# Fitting a nanobody to an LSM domain protein

A lone histidine, the only one in its chain, sits on a beta strand of this LSM domain protein. The surface around it mixes aspartates and glutamates with leucines and aromatic rings, offering a binder both charged and greasy partners.

The target sequence is: MKLWTYVGKKVKIELTNGKIFTGRAAGFDDEMDNESGEDSIHLDSGKLLYDFDESQIKSIEVLD

The binder is a 126-residue nanobody, which starts as: QVQLVESGGGLVQAGGSLRLSCAASGRTGSIKYMGWFRQAQGKEREFVATIVLRYGNTYYTNSVKGRFTISRDDATNTVYLQMNSLKPEDTAIYYCAAHRLSGGYTVLTPSNVDYWGQGTQVTVSS

Modelled complex:
């Protein structure tokens, strides 16, 4: 999953646990920047800031 | 491995201003977020503000929006919290926080913080 391609876009992210988040992809960190060893995406929901590892993500849908 | 040193706390009258500083040293290259939490007497430590170091985006808790501004000096690995229009309810110990972890649902909770500063007291008198 090419997480960097979503930066700047409004997205709906479904996690592998079934939880769904909507917001703007506010940034990206690659596997070398993360202690997890995975790429991760920053999601700004307007209320909270989230940071999800690629393995947590089931799917991403661009909304805009 | 990362040390956070706060300064700028003190006593101020309601409506006044303070500027907090947090200098980061050590292995700072892995830090993704820096920000501020606060803890009032008898309460849990709560999120105040954060800045995404790579992108410069800023986030604030609702009670401080429009009054507090977080900023960063790229040259010195220092973040600032400009606190304007202070209210007695802003009285707390303010902690600098740094995050390098991913894999959480939010970066705005104390449990996800990797490094804490020692805290600096801010007291706002009415």
């Amino acid at each position: 999953m090419k997480l960097w391609t979503y930066v700047g876009k409004k997205v709906k992210i479904e996690l592998t646990n079934g939880k769904i988040f909507t917001g703007r992809a506010a940034g990206f960190d690659d596997e070398m920047d993360n202690e997890s060893g995975e790429d991760s995406i920053h999601l700004d929901s307007g209320k909270l800031l989230y940071d999800f590892d690629e393995s947590q993500i089931k799917s991403i849908e661009v909304l805009d | 491995q990362v040390q956070l040193v706060e300064s700028g706390g003190g006593l101020v009258q309601a409506g006044g201003s303070l500027r907090l500083s947090c200098a980061a040293s050590g292995r700072t290259g892995s830090i993704k977020y820096m920000g501020w939490f606060r803890q009032a007497q008898g309460k849990e430590r709560e999120f105040v503000a954060t800045i995404v170091l790579r992108y410069g985006n800023t986030y604030y808790t609702n009670s401080v929006k429009g009054r507090f501004t977080i900023s960063r000096d790229d040259a010195t690995n220092t973040v600032y919290l400009q606190m304007n229009s202070l209210k007695p309810e802003d009285t707390a110990i303010y902690y600098c926080a740094a995050h390098r972890l991913s894999g959480g649902y939010t970066v705005l909770t104390p449990s996800n913080v990797d490094y804490w500063g020692q805290g600096t007291q801010v007291t706002v008198s009415s």

Every structure and binding outcome here is computed, and none has been measured. A script chooses the replacements and applies them to the best design so far. They are always in the binder, whose residues are numbered sequentially rather than by an antibody scheme. The starting nanobody has no reliably modelled position on the target.

## CDR2 and CDR3

The first design combines V52P and Y55L in CDR2 with T106I in CDR3, and predicted affinity decreases. Proline restricts the backbone and leucine removes an aromatic ring, but with no trustworthy pose before or after, contacts cannot explain the loss.

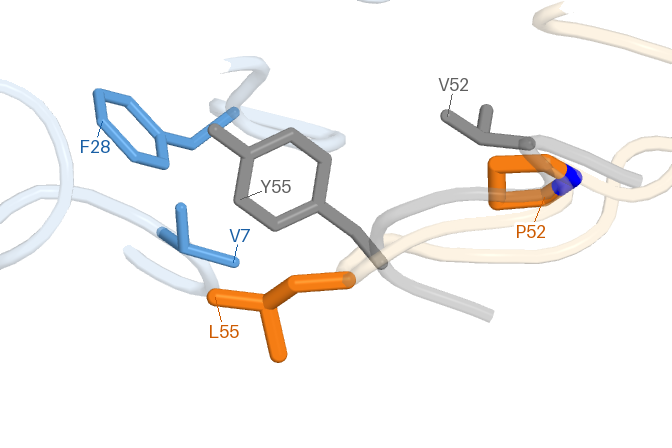
Y55L and V52P near target V7 and F28, with the old binder laid onto the new pose; old side chains are gray, new ones orange and target residues blue. Only one of the repeated predictions is pictured each time, with dashes for its possible hydrogen bonds; the text counts only contacts that most of the models share.

Pairing R54G in CDR2 with Y105F in CDR3 is predicted to diminish binding. One replacement removes a positive charge and the other a hydroxyl. The placement stays uncertain, so neither can be singled out.

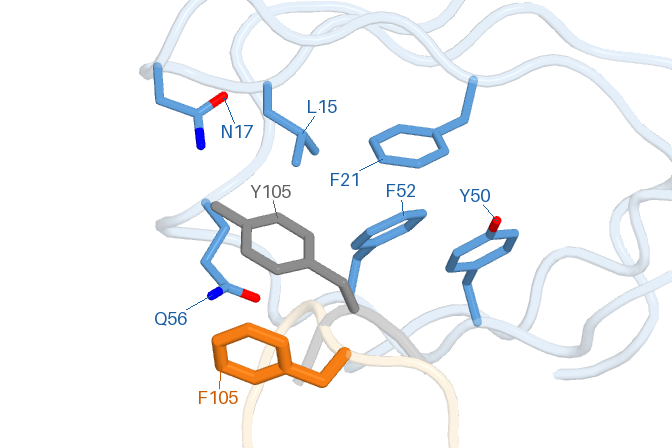
Y105F with target L15, N17, F21, Y50, F52 and Q56.

With L101T, T106Y and V107L, all in CDR3, predicted affinity is essentially unchanged. Redistributing bulk along the loop yields no dependable pose, and the starting sequence stays in place.

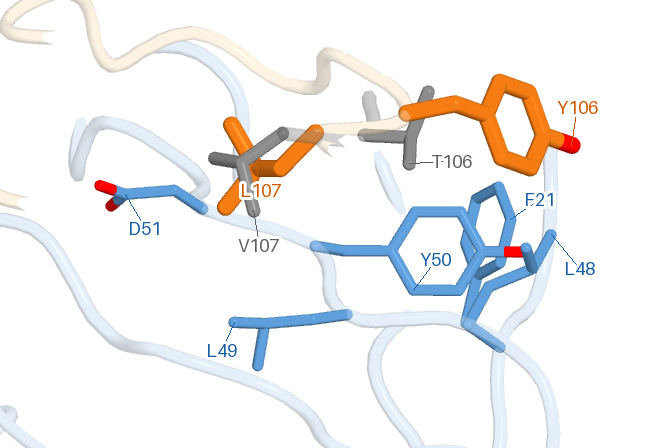
T106Y and V107L with target F21, L48, L49, Y50 and D51.

## CDR1 and CDR2

Y33K in CDR1 and R54W in CDR2 together decrease predicted affinity. In effect, a positive charge and an aromatic ring trade loops. Again the model offers no reliable contacts to interpret.

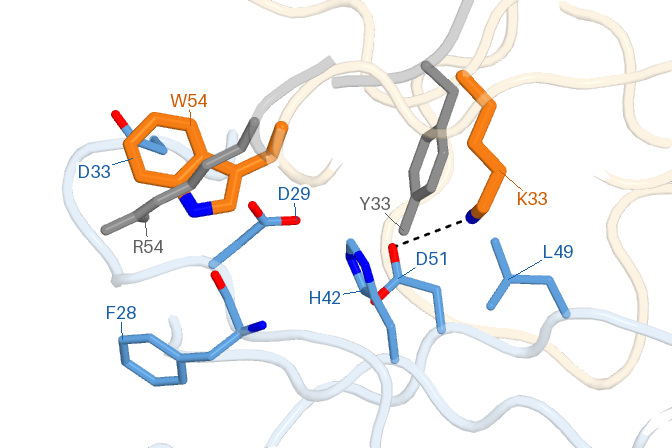
Y33K and R54W with target F28, D29, D33, H42, L49 and D51.

S30Y, a single replacement in CDR1, is predicted to boost binding. The nanobody now takes a well-defined position, with the new tyrosine lying against the target's D33, N34 and E35. A broad ring with a polar tip plausibly suits this acidic loop, covering more of it than serine could without adding negative charge. This becomes the best design so far.

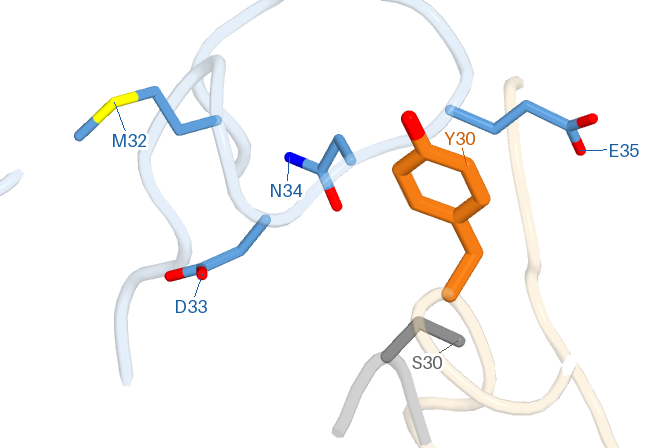
S30Y with target M32, D33, N34 and E35.

Next come Y55N in CDR2 and G104S in CDR3, and predicted affinity decreases. The binder's Y55 had rested on the target's G27, F28 and H42 and hydrogen-bonded to the F28 backbone, while its G104 only grazed target D51, F52 and Q56. The pose now becomes uncertain. Asparagine may be too short to do the ring's job, though losing glycine's flexibility could also matter.

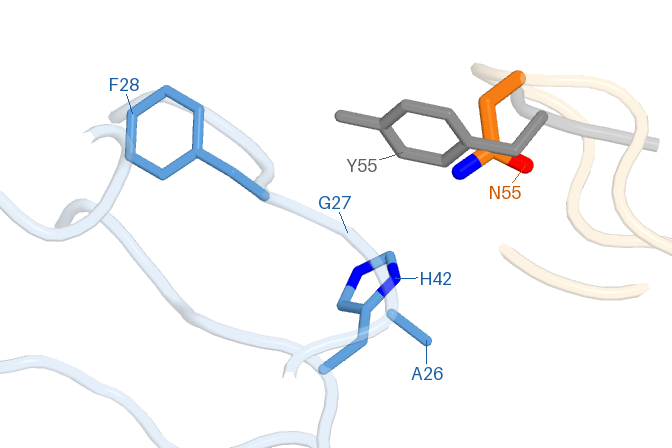
Y55N with target A26, G27, F28 and H42.

The combination of Y30R, R54N and Y55L is predicted to diminish binding sharply. It removes the ring on the acidic loop, the arginine's salt bridges to target D29 and D33, and the tyrosine beside target H42. No reliable pose survives, and the cost cannot be divided among the replacements.

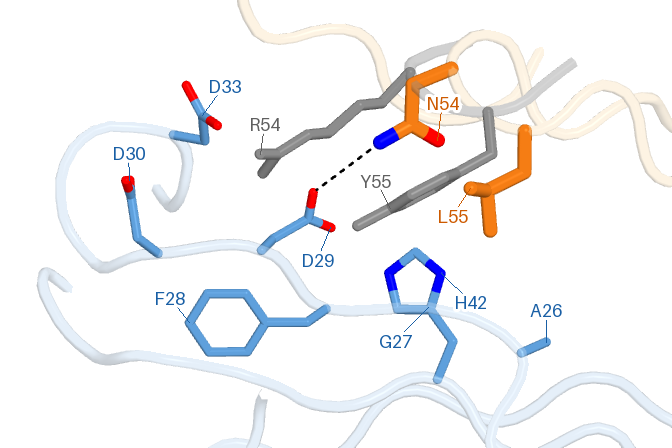
Y55L and R54N with target A26, G27, F28, D29, D30, D33 and H42.

## CDR3 and CDR1

Predicted affinity decreases with G103Y alone. This CDR3 glycine had made a backbone hydrogen bond to Q56, on a target helix, and with tyrosine the model no longer settles on a placement. A large ring may crowd this spot or distort the loop.

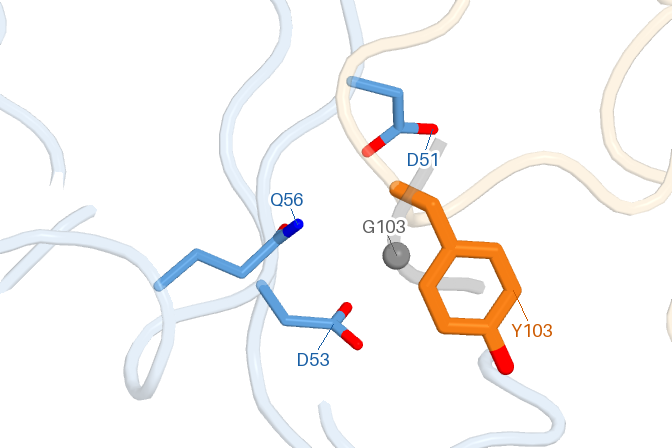
G103Y with target D51, D53 and Q56.

Y33F in CDR1, together with Y55D in CDR2, is predicted to diminish binding. The binder's Y33 had packed against target L49 and D51 and hydrogen-bonded to H42 and D51. Phenylalanine lacks the hydroxyl for such bonds, while aspartate at 55 replaces a ring with a negative charge near an acidic surface. Either could account for the pose turning unreliable.

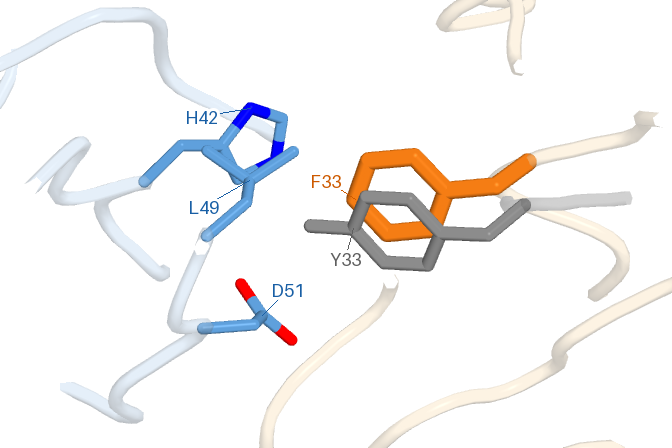
Y33F with target H42, L49 and D51.

When K32S in CDR1 joins Y105E and L108E in CDR3, predicted affinity decreases steeply. The lysine had formed salt bridges with target D29 and D51 and hydrogen bonds with N34 and S40. The binder's Y105 had nestled against target L15, Y50 and F52, and its L108 against L48 and L49. Removing a well-paired positive charge while putting acids on hydrophobic patches probably combines several penalties, and the defined pose is lost.

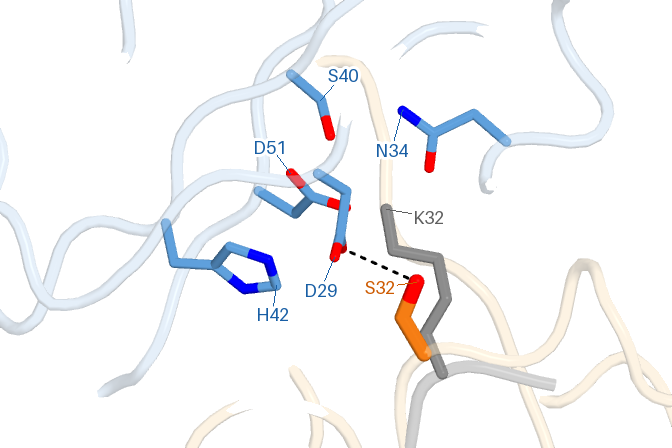
K32S with target D29, N34, S40, H42 and D51.

## Along CDR3

T106I and S111A are predicted to boost binding substantially. Threonine at 106 had only brushed target L49 and Y50, whereas isoleucine packs against Y50, as the binder's V107 now does too. Elsewhere, the binder's K32 stops packing on target N34. Position 111 has no lasting target contact either way.

A more hydrophobic side chain against the tyrosine ring is a plausible explanation, but the alanine may contribute indirectly, and T106I was also part of the first, unsuccessful design. Both replacements carry forward.

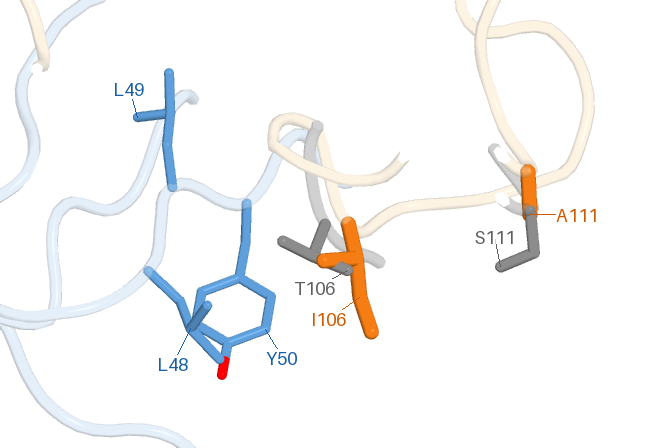
T106I and S111A, with target L48, L49 and Y50.

Adding H99Q and L108Q increases predicted affinity again. Glutamine at 108 keeps leucine's packing on target L48 and L49 and adds a hydrogen bond to the L49 backbone, a natural use for a long side chain with an amide tip. Position 99 stays out of steady contact, though an indirect effect is possible. The binder's G103 shows its backbone bond to target Q56 again, while V107 leaves target Y50. This is now the best design so far.

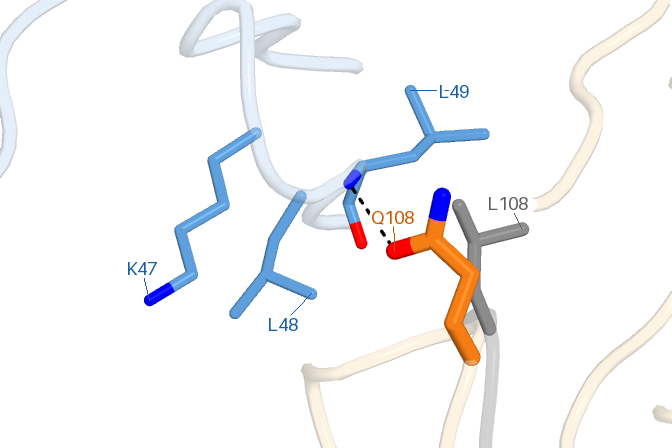
L108Q with target K47, L48 and L49.

I106D with V107L brings a large decrease in predicted affinity. Aspartate still lies against target Y50, but a charge is likely a poor partner for that ring. Leucine at 107 touches target L49 and Y50, yet lacks the backbone-to-backbone hydrogen bond that valine made with L49. The binder's Y105 also loses its packing on Y50, and Q108 its packing on L49, suggesting that the whole segment fits less well.

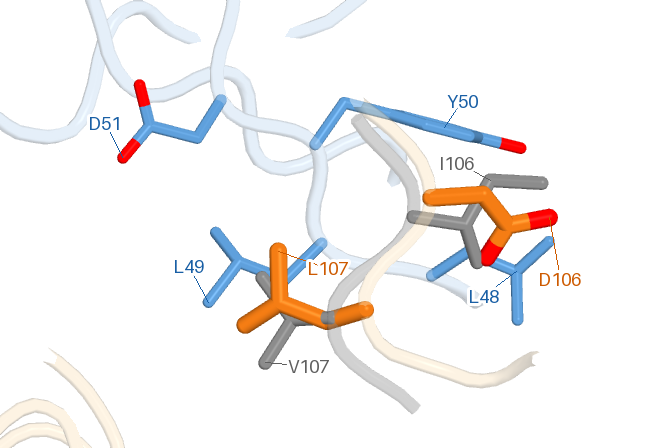
V107L and I106D with target L48, L49, Y50 and D51.

## Across the three loops

Y55L, I106T and Q108E are together predicted to diminish binding greatly. Leucine at 55 only skims the target's A26, G27, F28 and H42, and the tyrosine's hydrogen bond to F28 is gone. Threonine at 106 still meets target Y50, and glutamate at 108 retains glutamine's contacts. The binder's R54 even gains a salt bridge to target D29 and a bond to the F28 backbone.

The missing ring is the most visible loss, but a less hydrophobic residue at 106 and an extra negative charge may share the responsibility.

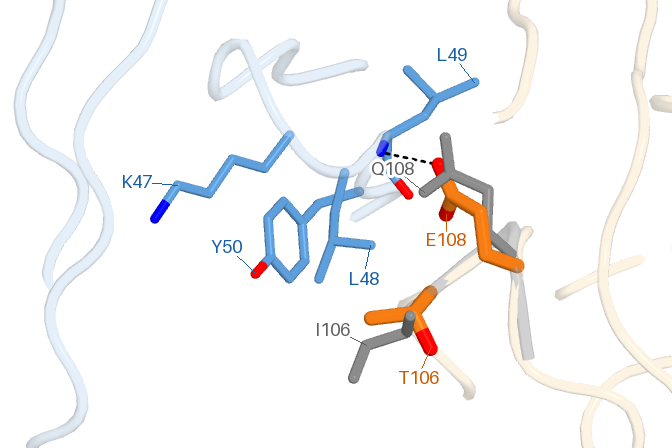
Q108E and I106T with target K47, L48, L49 and Y50.

The CDR3 replacements L101M, G103T and T109D are predicted to boost binding. Methionine packs on target D51 as leucine did, threonine at 103 gives up the backbone bond to target Q56 for a light touch, and position 109 still makes no consistent contact. The binder's I106 now also reaches target L48. That may help, but the contacts do not clearly explain the gain. All three carry forward.

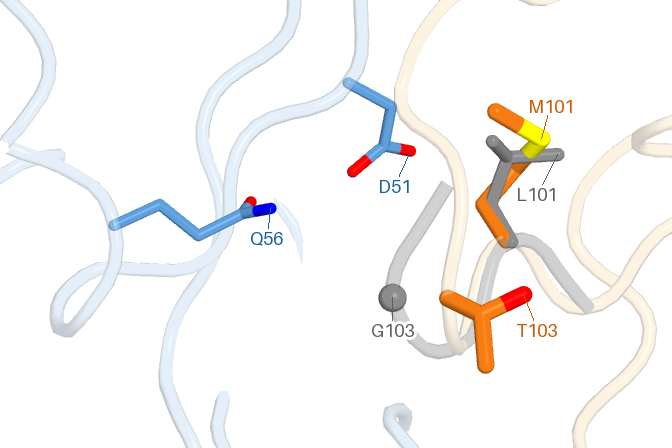
L101M and G103T with target D51 and Q56.

G104K, in CDR3, decreases predicted affinity. Glycine had been just within reach of target D51, and lysine only grazes D51 and Q56, forming no salt bridge. The contacts say little, though the loop may need glycine's flexibility here, which would also fit the earlier design containing G104S.

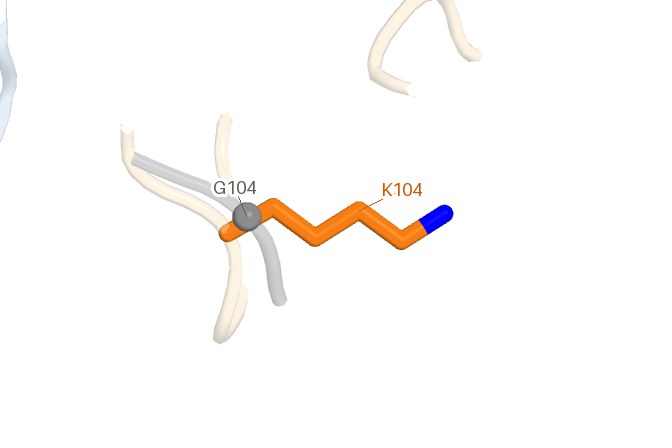
G104K, with no target residue close enough to be drawn.

Y33R, in CDR1, is predicted to diminish binding severely. The tyrosine had hydrogen-bonded to target H42 and D51 while packing on L49 and D51, and with arginine the nanobody has no dependable pose. Positive charge evidently cannot stand in for a rigid ring with a hydroxyl. The earlier lysine and phenylalanine at 33 fit that reading, although neither was tried alone.

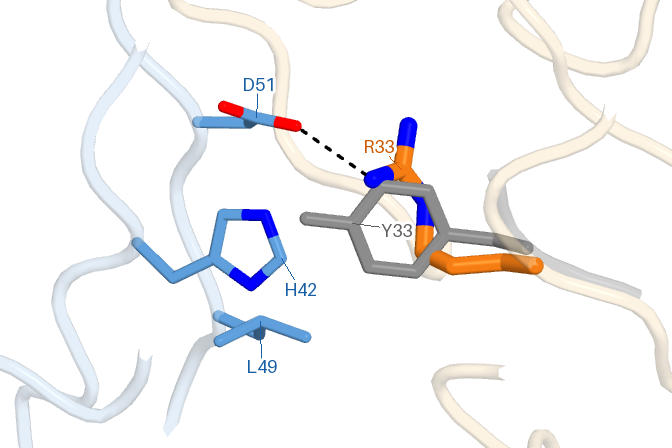
Y33R with target H42, L49 and D51.

## The whole interface

The best design overall carries S30Y, H99Q, L101M, G103T, T106I, L108Q, T109D and S111A. Its modelled interface is well defined, and its predicted affinity is far higher than at the start.

Its sequence is: QVQLVESGGGLVQAGGSLRLSCAASGRTGYIKYMGWFRQAQGKEREFVATIVLRYGNTYYTNSVKGRFTISRDDATNTVYLQMNSLKPEDTAIYYCAAQRMSTGYIVQDPANVDYWGQGTQVTVSS

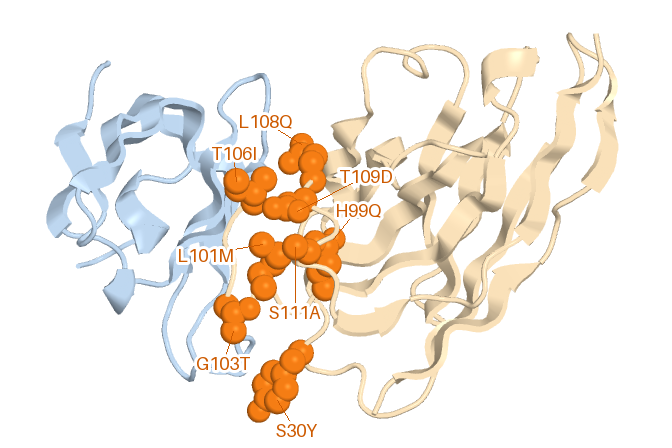
The final complex, with the target pale blue, the binder pale orange and side chains that differ from the start as orange spheres.

On the target's acidic side, the predictions favor a tyrosine at binder position 30 and positive charges with definite partners: K32 with target D29 and D51, R54 with target D33, and R100 with target E35. Around the target's H42, they favor tyrosines at binder positions 33 and 55, each combining packing with hydrogen bonding. The binder's Y59, never varied, adds packing on target D44 and L49.

In CDR3, the favored arrangement has Y105 against the target's L15, F21, Y50 and F52, a hydrophobic I106 over target L48 and Y50, and a neutral Q108 bonding to the target's L49 backbone. The backbones of binder Y105 and V107 pair with the target's strand at D51 and L49. Many of these preferences come from grouped replacements and remain tentative.

The predictions argue against replacing the binder's tyrosines at 33 and 55, putting a bulky ring at 103 or giving up glycine at 104. Designs with acids at 55, 105, 106 or 108 all fare worse, although the aspartate at 109, out of steady contact, is accommodated. Positive charge is no general remedy on this acidic target, and appears useful only where it can reach a partner without displacing a well-fitted ring.